# Shaping a minibinder for a Trichonephila C2 domain

A methionine sits in a loop at the edge of a β-sheet in our target, a C2 domain-containing protein from Trichonephila. Both helices of a 66-residue minibinder meet its side chain as they lie across the neighbouring strands. All structures and outcomes described here are computed predictions, untested by experiment.

Target sequence: MGRIFFVVYYENQEEKLHLFIKEVAFIQGRTGVTKIRNPFIRIYLLPQGKIFATTKVHFETLSPEYNEKFSEKILYHELEKTFLRFLLCDKMDDETYVSFGHVTVPLTEKNMRRNKMTWRDFERH

Starting binder: QASISSMTAEELLEMLQENLRDYRRARAEYMRENGISESPAEEEEAARSFLEGLLEFLQSFLEENQ

Backbone model:
Amino acid sequence: MGRIFFVVYYENQEEKLHLFIKEVAFIQGRTGVTKIRNPFIRIYLLPQGKIFATTKVHFETLSPEYNEKFSEKILYHELEKTFLRFLLCDKMDDETYVSFGHVTVPLTEKNMRRNKMTWRDFERH
Amino acid sequence: QASISSMTAEELLEMLQENLRDYRRARAEYMRENGISESPAEEEEAARSFLEGLLEFLQSFLEENQ
Repeated sequence: MGRIFFVVYYENQEEKLHLFIKEVAFIQGRTGVTKIRNPFIRIYLLPQGKIFATTKVHFETLSPEYNEKFSEKILYHELEKTFLRFLLCDKMDDETYVSFGHVTVPLTEKNMRRNKMTWRDFERH
Repeated sequence: QASISSMTAEELLEMLQENLRDYRRARAEYMRENGISESPAEEEEAARSFLEGLLEFLQSFLEENQ
């Protein structure tokens, strides 16, 4: 459905979680083949259910390069209980969008603090 | 910031090179698995953009005085 490339870094001194989203490589188009999309990503913290960030919308592309950085304060103890949920969304008009893919990543992954490029494949809803 | 703020310049360069290599490989594998063709110029631009974005992302953490 699309491969997201991102980096997670936890800044201990500030107690901040930082997220860098580079791109989503080749998103499957509308109606299963060639129709182009207006992709953006909504990111949630789970189980809290709160929005962490939303990327800018890229228009008329199946390979959006976001190059966006986000940060949020979170206590280290809470990281062990927390997941990032990425929703891959398609902007339909000024007021509406559809979510067409998702992936959930535990923040307890051992690579999170090493600033390693990480990738995950979106799953269909 | 134990891991990033304590790195030598050479260690940082190696880390950036490893990340760039992993990015290029994982991206190319995805494109190949899905039958997607990408020009060498497009691939090179993606790689350059990744390195620039990663450096910008890490910059504030590297400037911390120790």

The methionine is target Met117, contacted by binder Asn19, Tyr23 and Phe50. The binder's first helix runs on over target Phe5 and Trp119 to Phe26, while the second covers target Val7, Tyr9 and Phe20. Each variant is built on, and compared with, the best design so far, called the template.

## Variant 1: Q1K, R27E and F57L

According to the structural model, combining Q1K, R27E and F57L greatly decreases binding. In the template, binder Gln1 grazes target Asn12, Arg27 forms a salt bridge with target Glu23, and Phe57 fills a patch around target Val7, Tyr9 and Phe20. The variant cannot be placed reliably on the target. Repulsion between glutamates and poorer filling by leucine are both plausible, but their effects cannot be separated.

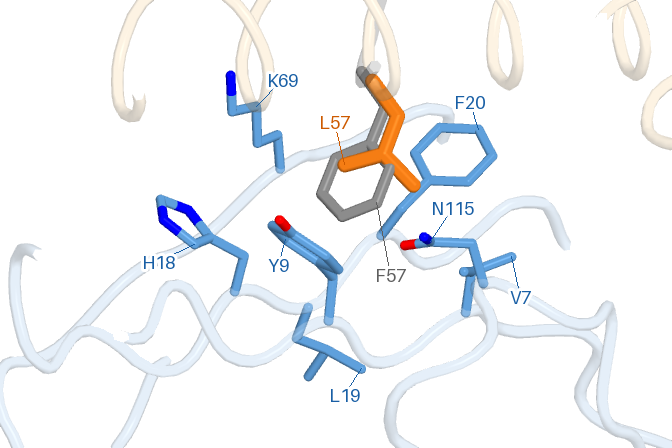
F57L, with the variant laid onto the template's pose, shows the old side chain in gray, the new one in orange and target residues, including Val7, Tyr9 and Phe20, in blue. Throughout, dashed lines are the polar contacts of just the one model drawn; the discussion ignores those that don't recur across predictions.

## Variant 2: F50Y

Summed up briefly, the prediction for F50Y is much worse. Binder Phe50, on the second helix, rests against target Lys22 and Met117, and with tyrosine no dependable complex emerges. The only addition is a hydroxyl, which suggests that this spot lacks either the room or a hydrogen-bonding partner for it.

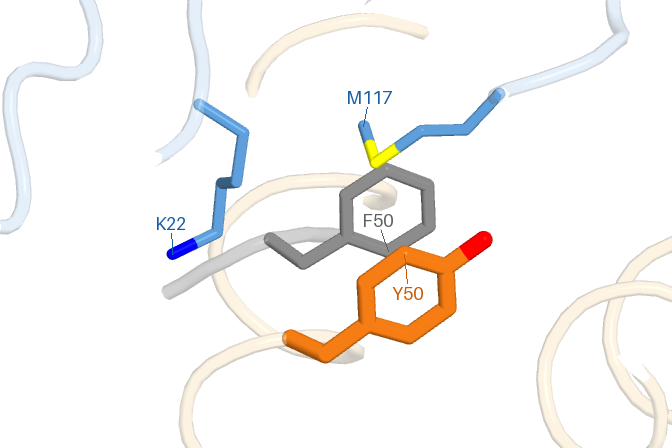
F50Y is shown beside target Lys22 and Met117.

## Variant 3: Q1D, D22A and Y23L

Following Q1D, D22A and Y23L, the target is predicted to be bound far less well than by the template. Binder Gln1 and Asp22 touch the target only lightly, whereas Tyr23 lies against target Phe5 and Met117 and hydrogen-bonds to target Glu23. Leucine cannot make that bond, but with three changes and an uncertain binding position, the loss cannot be assigned to it.

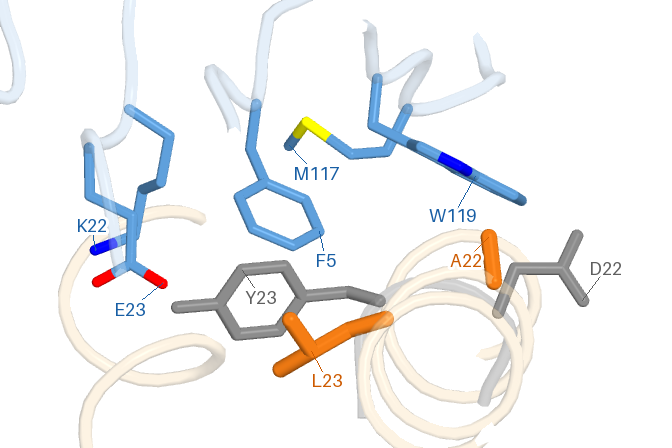
Y23L and D22A appear with target Phe5, Lys22, Glu23, Met117 and Trp119.

## Variant 4: A2K

The model indicates that A2K sharply decreases binding. Neither alanine nor lysine keeps a steady target contact from this position in the binder's N-terminal loop. Elsewhere, binder Ile4 leaves target Tyr9 and Arg27 loses its salt bridge to target Glu23, while Asp22 gains one to target Lys116. These indirect rearrangements do not clearly explain so large a loss.

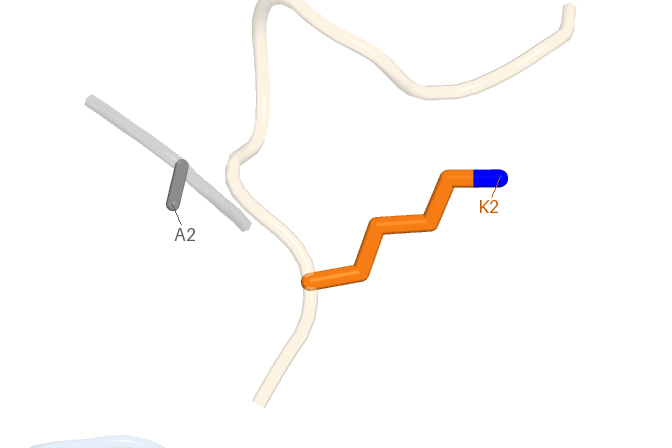
A2K is shown with the old binder laid onto the new pose and no target residue near enough to draw.

## Variant 5: Q1D

In short, Q1D alone is predicted to be far worse. Binder Gln1 only brushes target Asn12, yet with aspartate the model finds no convincing arrangement. The new negative charge might be unwelcome near target Glu11, though the contacts do not establish this. The result does show that Q1D could account for variant 3 without either companion change.

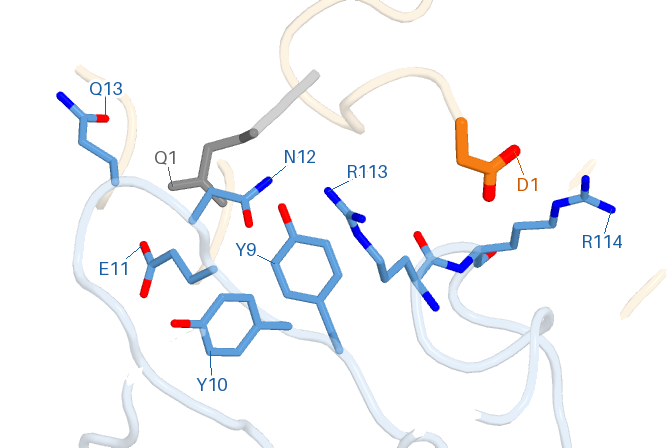
Q1D, laid onto the template's pose, appears near target residues including Glu11, Asn12 and Arg114.

## Variant 6: S3I

With S3I, the target is expected to be held much more weakly than by the template. Binder Ser3 makes a glancing contact with target Tyr9, and the isoleucine variant has no well-defined place on the target. A bulky, branched side chain may disturb the loop, but so faint a contact offers little evidence.

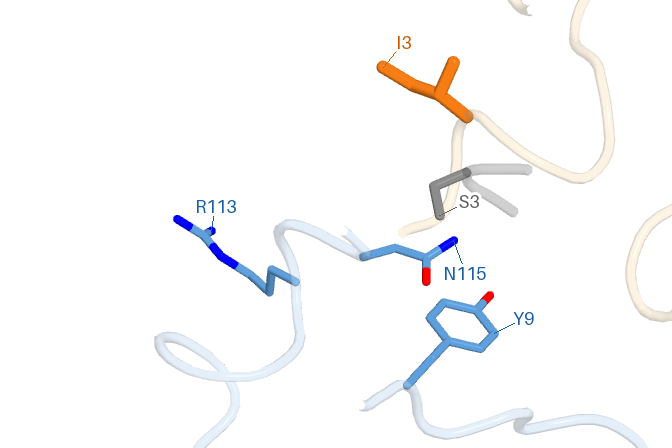
S3I is shown with target Tyr9, Arg113 and Asn115.

## Variant 7: S3P

According to the model, S3P decreases binding. Proline grazes target Arg114 instead of Tyr9. Binder Met15 and Asp22 gain contacts, but Tyr23, Arg27 and Phe57 lose their packing against target Met117, Phe5 and Tyr9, respectively. Proline restricts the backbone and may thereby alter how the helices settle, although it costs less than isoleucine does here.

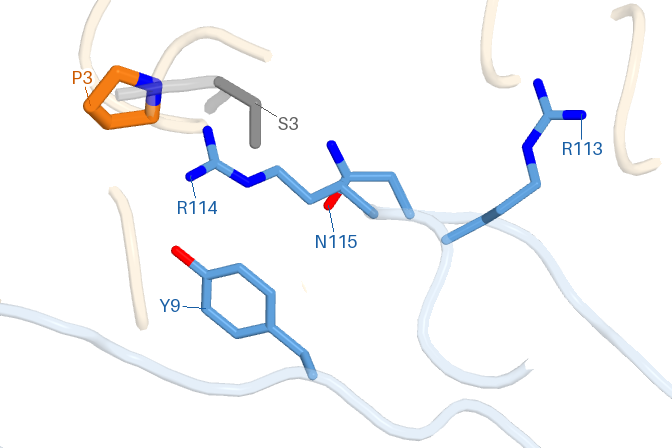
S3P is shown with target Tyr9, Arg113, Arg114 and Asn115.

## Variant 8: L54G

The computed verdict on L54G is much worse. Binder Leu54 only skims target Val7 and Phe20, yet without it no reliable complex forms in the model. Glycine removes a hydrophobic side chain and favors helices poorly, so the damage may lie in the stability of the second helix itself.

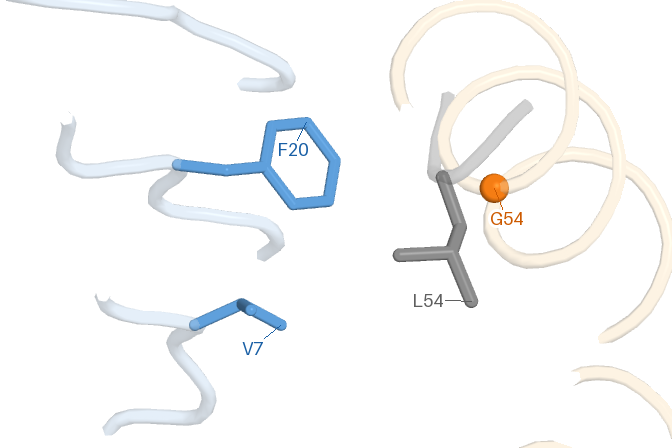
L54G, laid onto the template's pose, appears beside target Val7 and Phe20.

## Variant 9: I4A

Following I4A, the target is predicted to be bound about as well as by the template. Binder Ile4 lies against target Tyr9 and Asn115, whereas alanine just reaches target Arg114. The binder shifts, losing contacts that include the salt bridge from Arg27 to target Glu23. In exchange, Met15 meets target Asn115, and Asp22 engages target Lys116 and Trp119. Gains seem to offset losses, and the change is not kept.

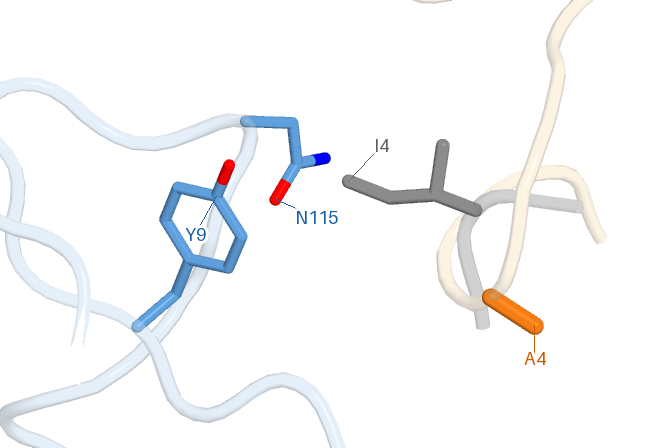
I4A is shown beside target Tyr9 and Asn115.

## Variant 10: F57M

In the structural model, F57M greatly decreases binding. Binder Phe57 spreads across target Val7, Tyr9, His18, Leu19, Phe20 and Lys69, while the methionine variant cannot be positioned with confidence. Methionine is also hydrophobic, but it is narrow and flexible, so this patch probably prefers the broad, rigid face of a ring.

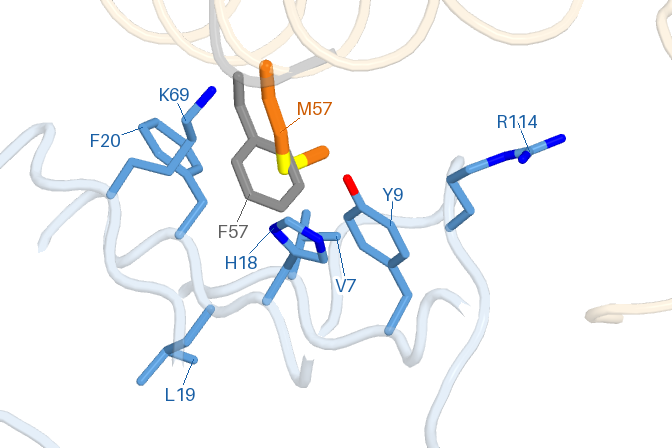
F57M appears among target residues including Val7, Tyr9, Phe20 and Lys69.

## Variant 11: I36Y

In a word, the prediction for I36Y is worse. Binder Ile36, in the loop between the helices, leans on target Phe26. Tyrosine keeps that contact and adds a hydrogen bond to the same residue's backbone. Binder Met15 and Asp22 also gain contacts, but Ile4 leaves target Tyr9 and Asn115, and Tyr23 leaves target Met117. A local gain can apparently be outweighed by adjustments elsewhere.

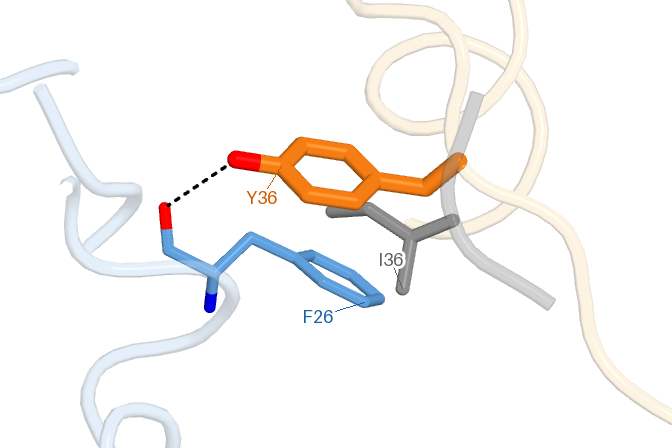
I36Y is shown against target Phe26.

## Variant 12: S3P, F57I and L58R

After S3P, F57I and L58R, the target is expected to be bound far more poorly than by the template. No trustworthy pose remains. S3P is unfavorable alone, F57I takes the ring away from the patch around target Phe20, and L58R puts a charge where leucine lightly touches target Asn115. Each could contribute.

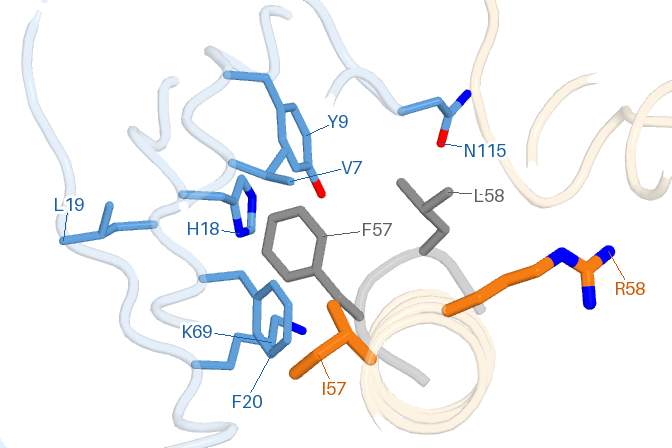
F57I and L58R appear with target residues including Val7, Tyr9, Phe20 and Asn115.

## Variant 13: G53S

The model predicts that G53S strongly decreases binding. Binder Gly53 lies just within reach of target Phe20, and serine leaves the binder's placement unresolved. Although glycine seldom stabilizes a helix, it lets one approach a surface closely, and even a small side chain may obstruct that approach here.

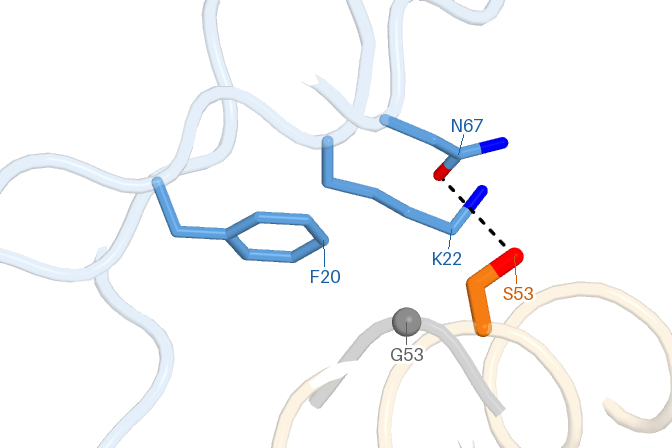
G53S is shown with target Phe20, Lys22 and Asn67.

## Variant 14: M7L, D22E and F57Y

One word sums up the prediction for M7L, D22E and F57Y together: better. Binder Tyr57 keeps the ring against target Val7, Phe20 and Lys69, gives up target Tyr9, His18 and Leu19, and hydrogen-bonds to the backbone of target Arg114. Binder Glu22 forms a salt bridge with target Lys116, where aspartate only grazed target Trp119. Leu7 brushes target Arg114, whereas methionine had no steady partner.

The binder also shifts, bringing Met15, Arg27 and Phe61 onto target Asn115, Phe26 and Arg114, respectively, while Tyr23 leaves target Met117. A fuller grip on the target loop from Arg114 to Lys116 may explain the gain, though no single change can claim it. All three are carried forward in the new template.

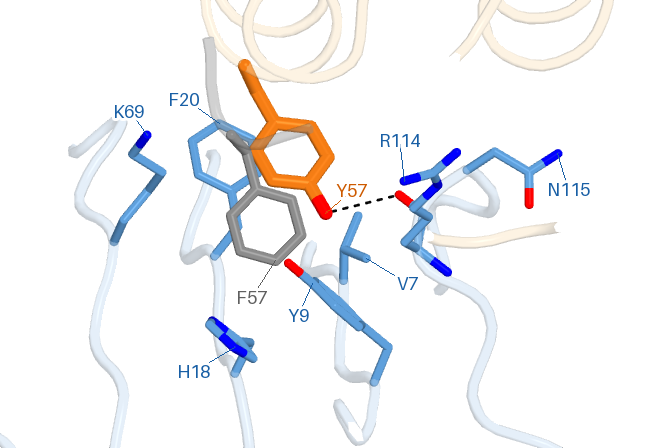
F57Y appears among target residues including Val7, Phe20, Lys69 and Arg114.

## Variant 15: S49R

Following S49R, predicted binding is about the same as for the new template. Binder Ser49 hydrogen-bonds to target Glu65, and arginine converts this into a salt bridge. The cost of desolvating and ordering a long, charged side chain may cancel the attraction. The template keeps serine.

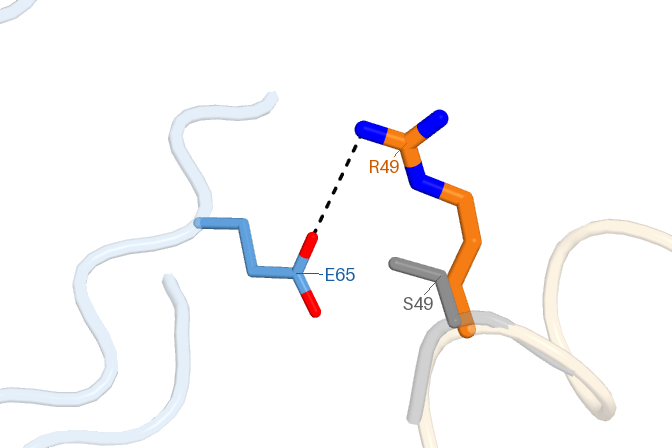
S49R is shown beside target Glu65.

## Variant 16: I4W, Y23V and R25Y

According to the model, I4W, Y23V and R25Y together leave binding essentially unaffected. Binder Trp4 covers target Tyr9 and Arg114 but lacks the backbone hydrogen bond that Ile4 makes to the latter. Val23 keeps target Phe5 and reaches Met117, losing tyrosine's hydrogen bond to target Glu23, which pairs with binder Arg27 again. Binder position 25 has no steady contact before or after. The effects may compensate for one another, and none of the changes is kept.

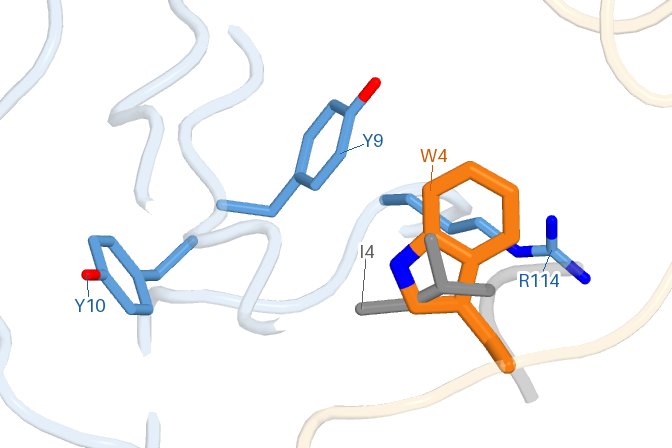
I4W is shown with target Tyr9, Tyr10 and Arg114.

## Variant 17: E33R

Put in a word, the computed outcome of E33R is better. Binder Glu33, near the end of the first helix, has no lasting target contact, whereas arginine forms a salt bridge with target Asp121. It also approaches the like charge of target Arg3, but the attraction seems to prevail. Unlike S49R, this change adds an interaction where there was none. It is kept.

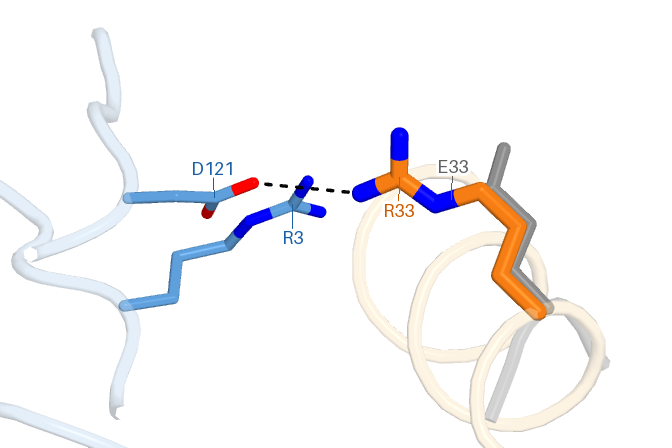
E33R is shown with target Arg3 and Asp121.

## What this target wants from a binder

The best design overall carries M7L, D22E, E33R and F57Y. It is predicted to bind better than the starting design, with a confidently modelled interface.

Final binder: QASISSLTAEELLEMLQENLREYRRARAEYMRRNGISESPAEEEEAARSFLEGLLEYLQSFLEENQ

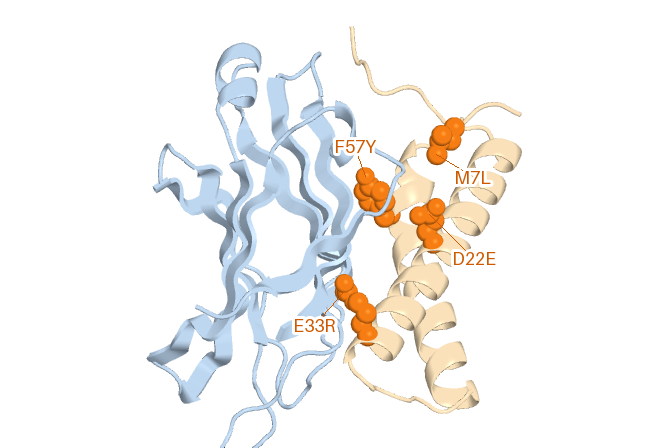
The final complex shows the target in pale blue and the binder in pale orange, with side chains that differ from the start as orange spheres.

On the second helix, the predictions favor a close, largely nonpolar fit: phenylalanine at position 50 against target Lys22 and Met117, glycine at 53, leucine at 54, and an aromatic ring at 57 over target Val7 and Phe20. Tyrosine there also reaches the backbone of target Arg114, although its benefit is seen only alongside other changes.

On the first helix, they favor complementary charges, with an acid at 22 facing target Lys116 and arginine at 33 facing target Asp121. Binder Asn19 bonds to the backbone of target Asn115 and Met117, Ala26 fits against target Phe5 and Trp119, and Tyr30 and Met31 cover target Phe26, though none of these positions is varied. Position 23 supplies hydrophobic packing against target Phe5, as tyrosine or, in one combination, valine.

The predictions argue against adding a hydroxyl at binder position 50, enlarging 53, stripping the side chain from 54, removing the ring at 57 or placing tyrosine at 36. They also favor leaving the first three residues alone: these make little contact, yet every variant that alters them is predicted to bind less well.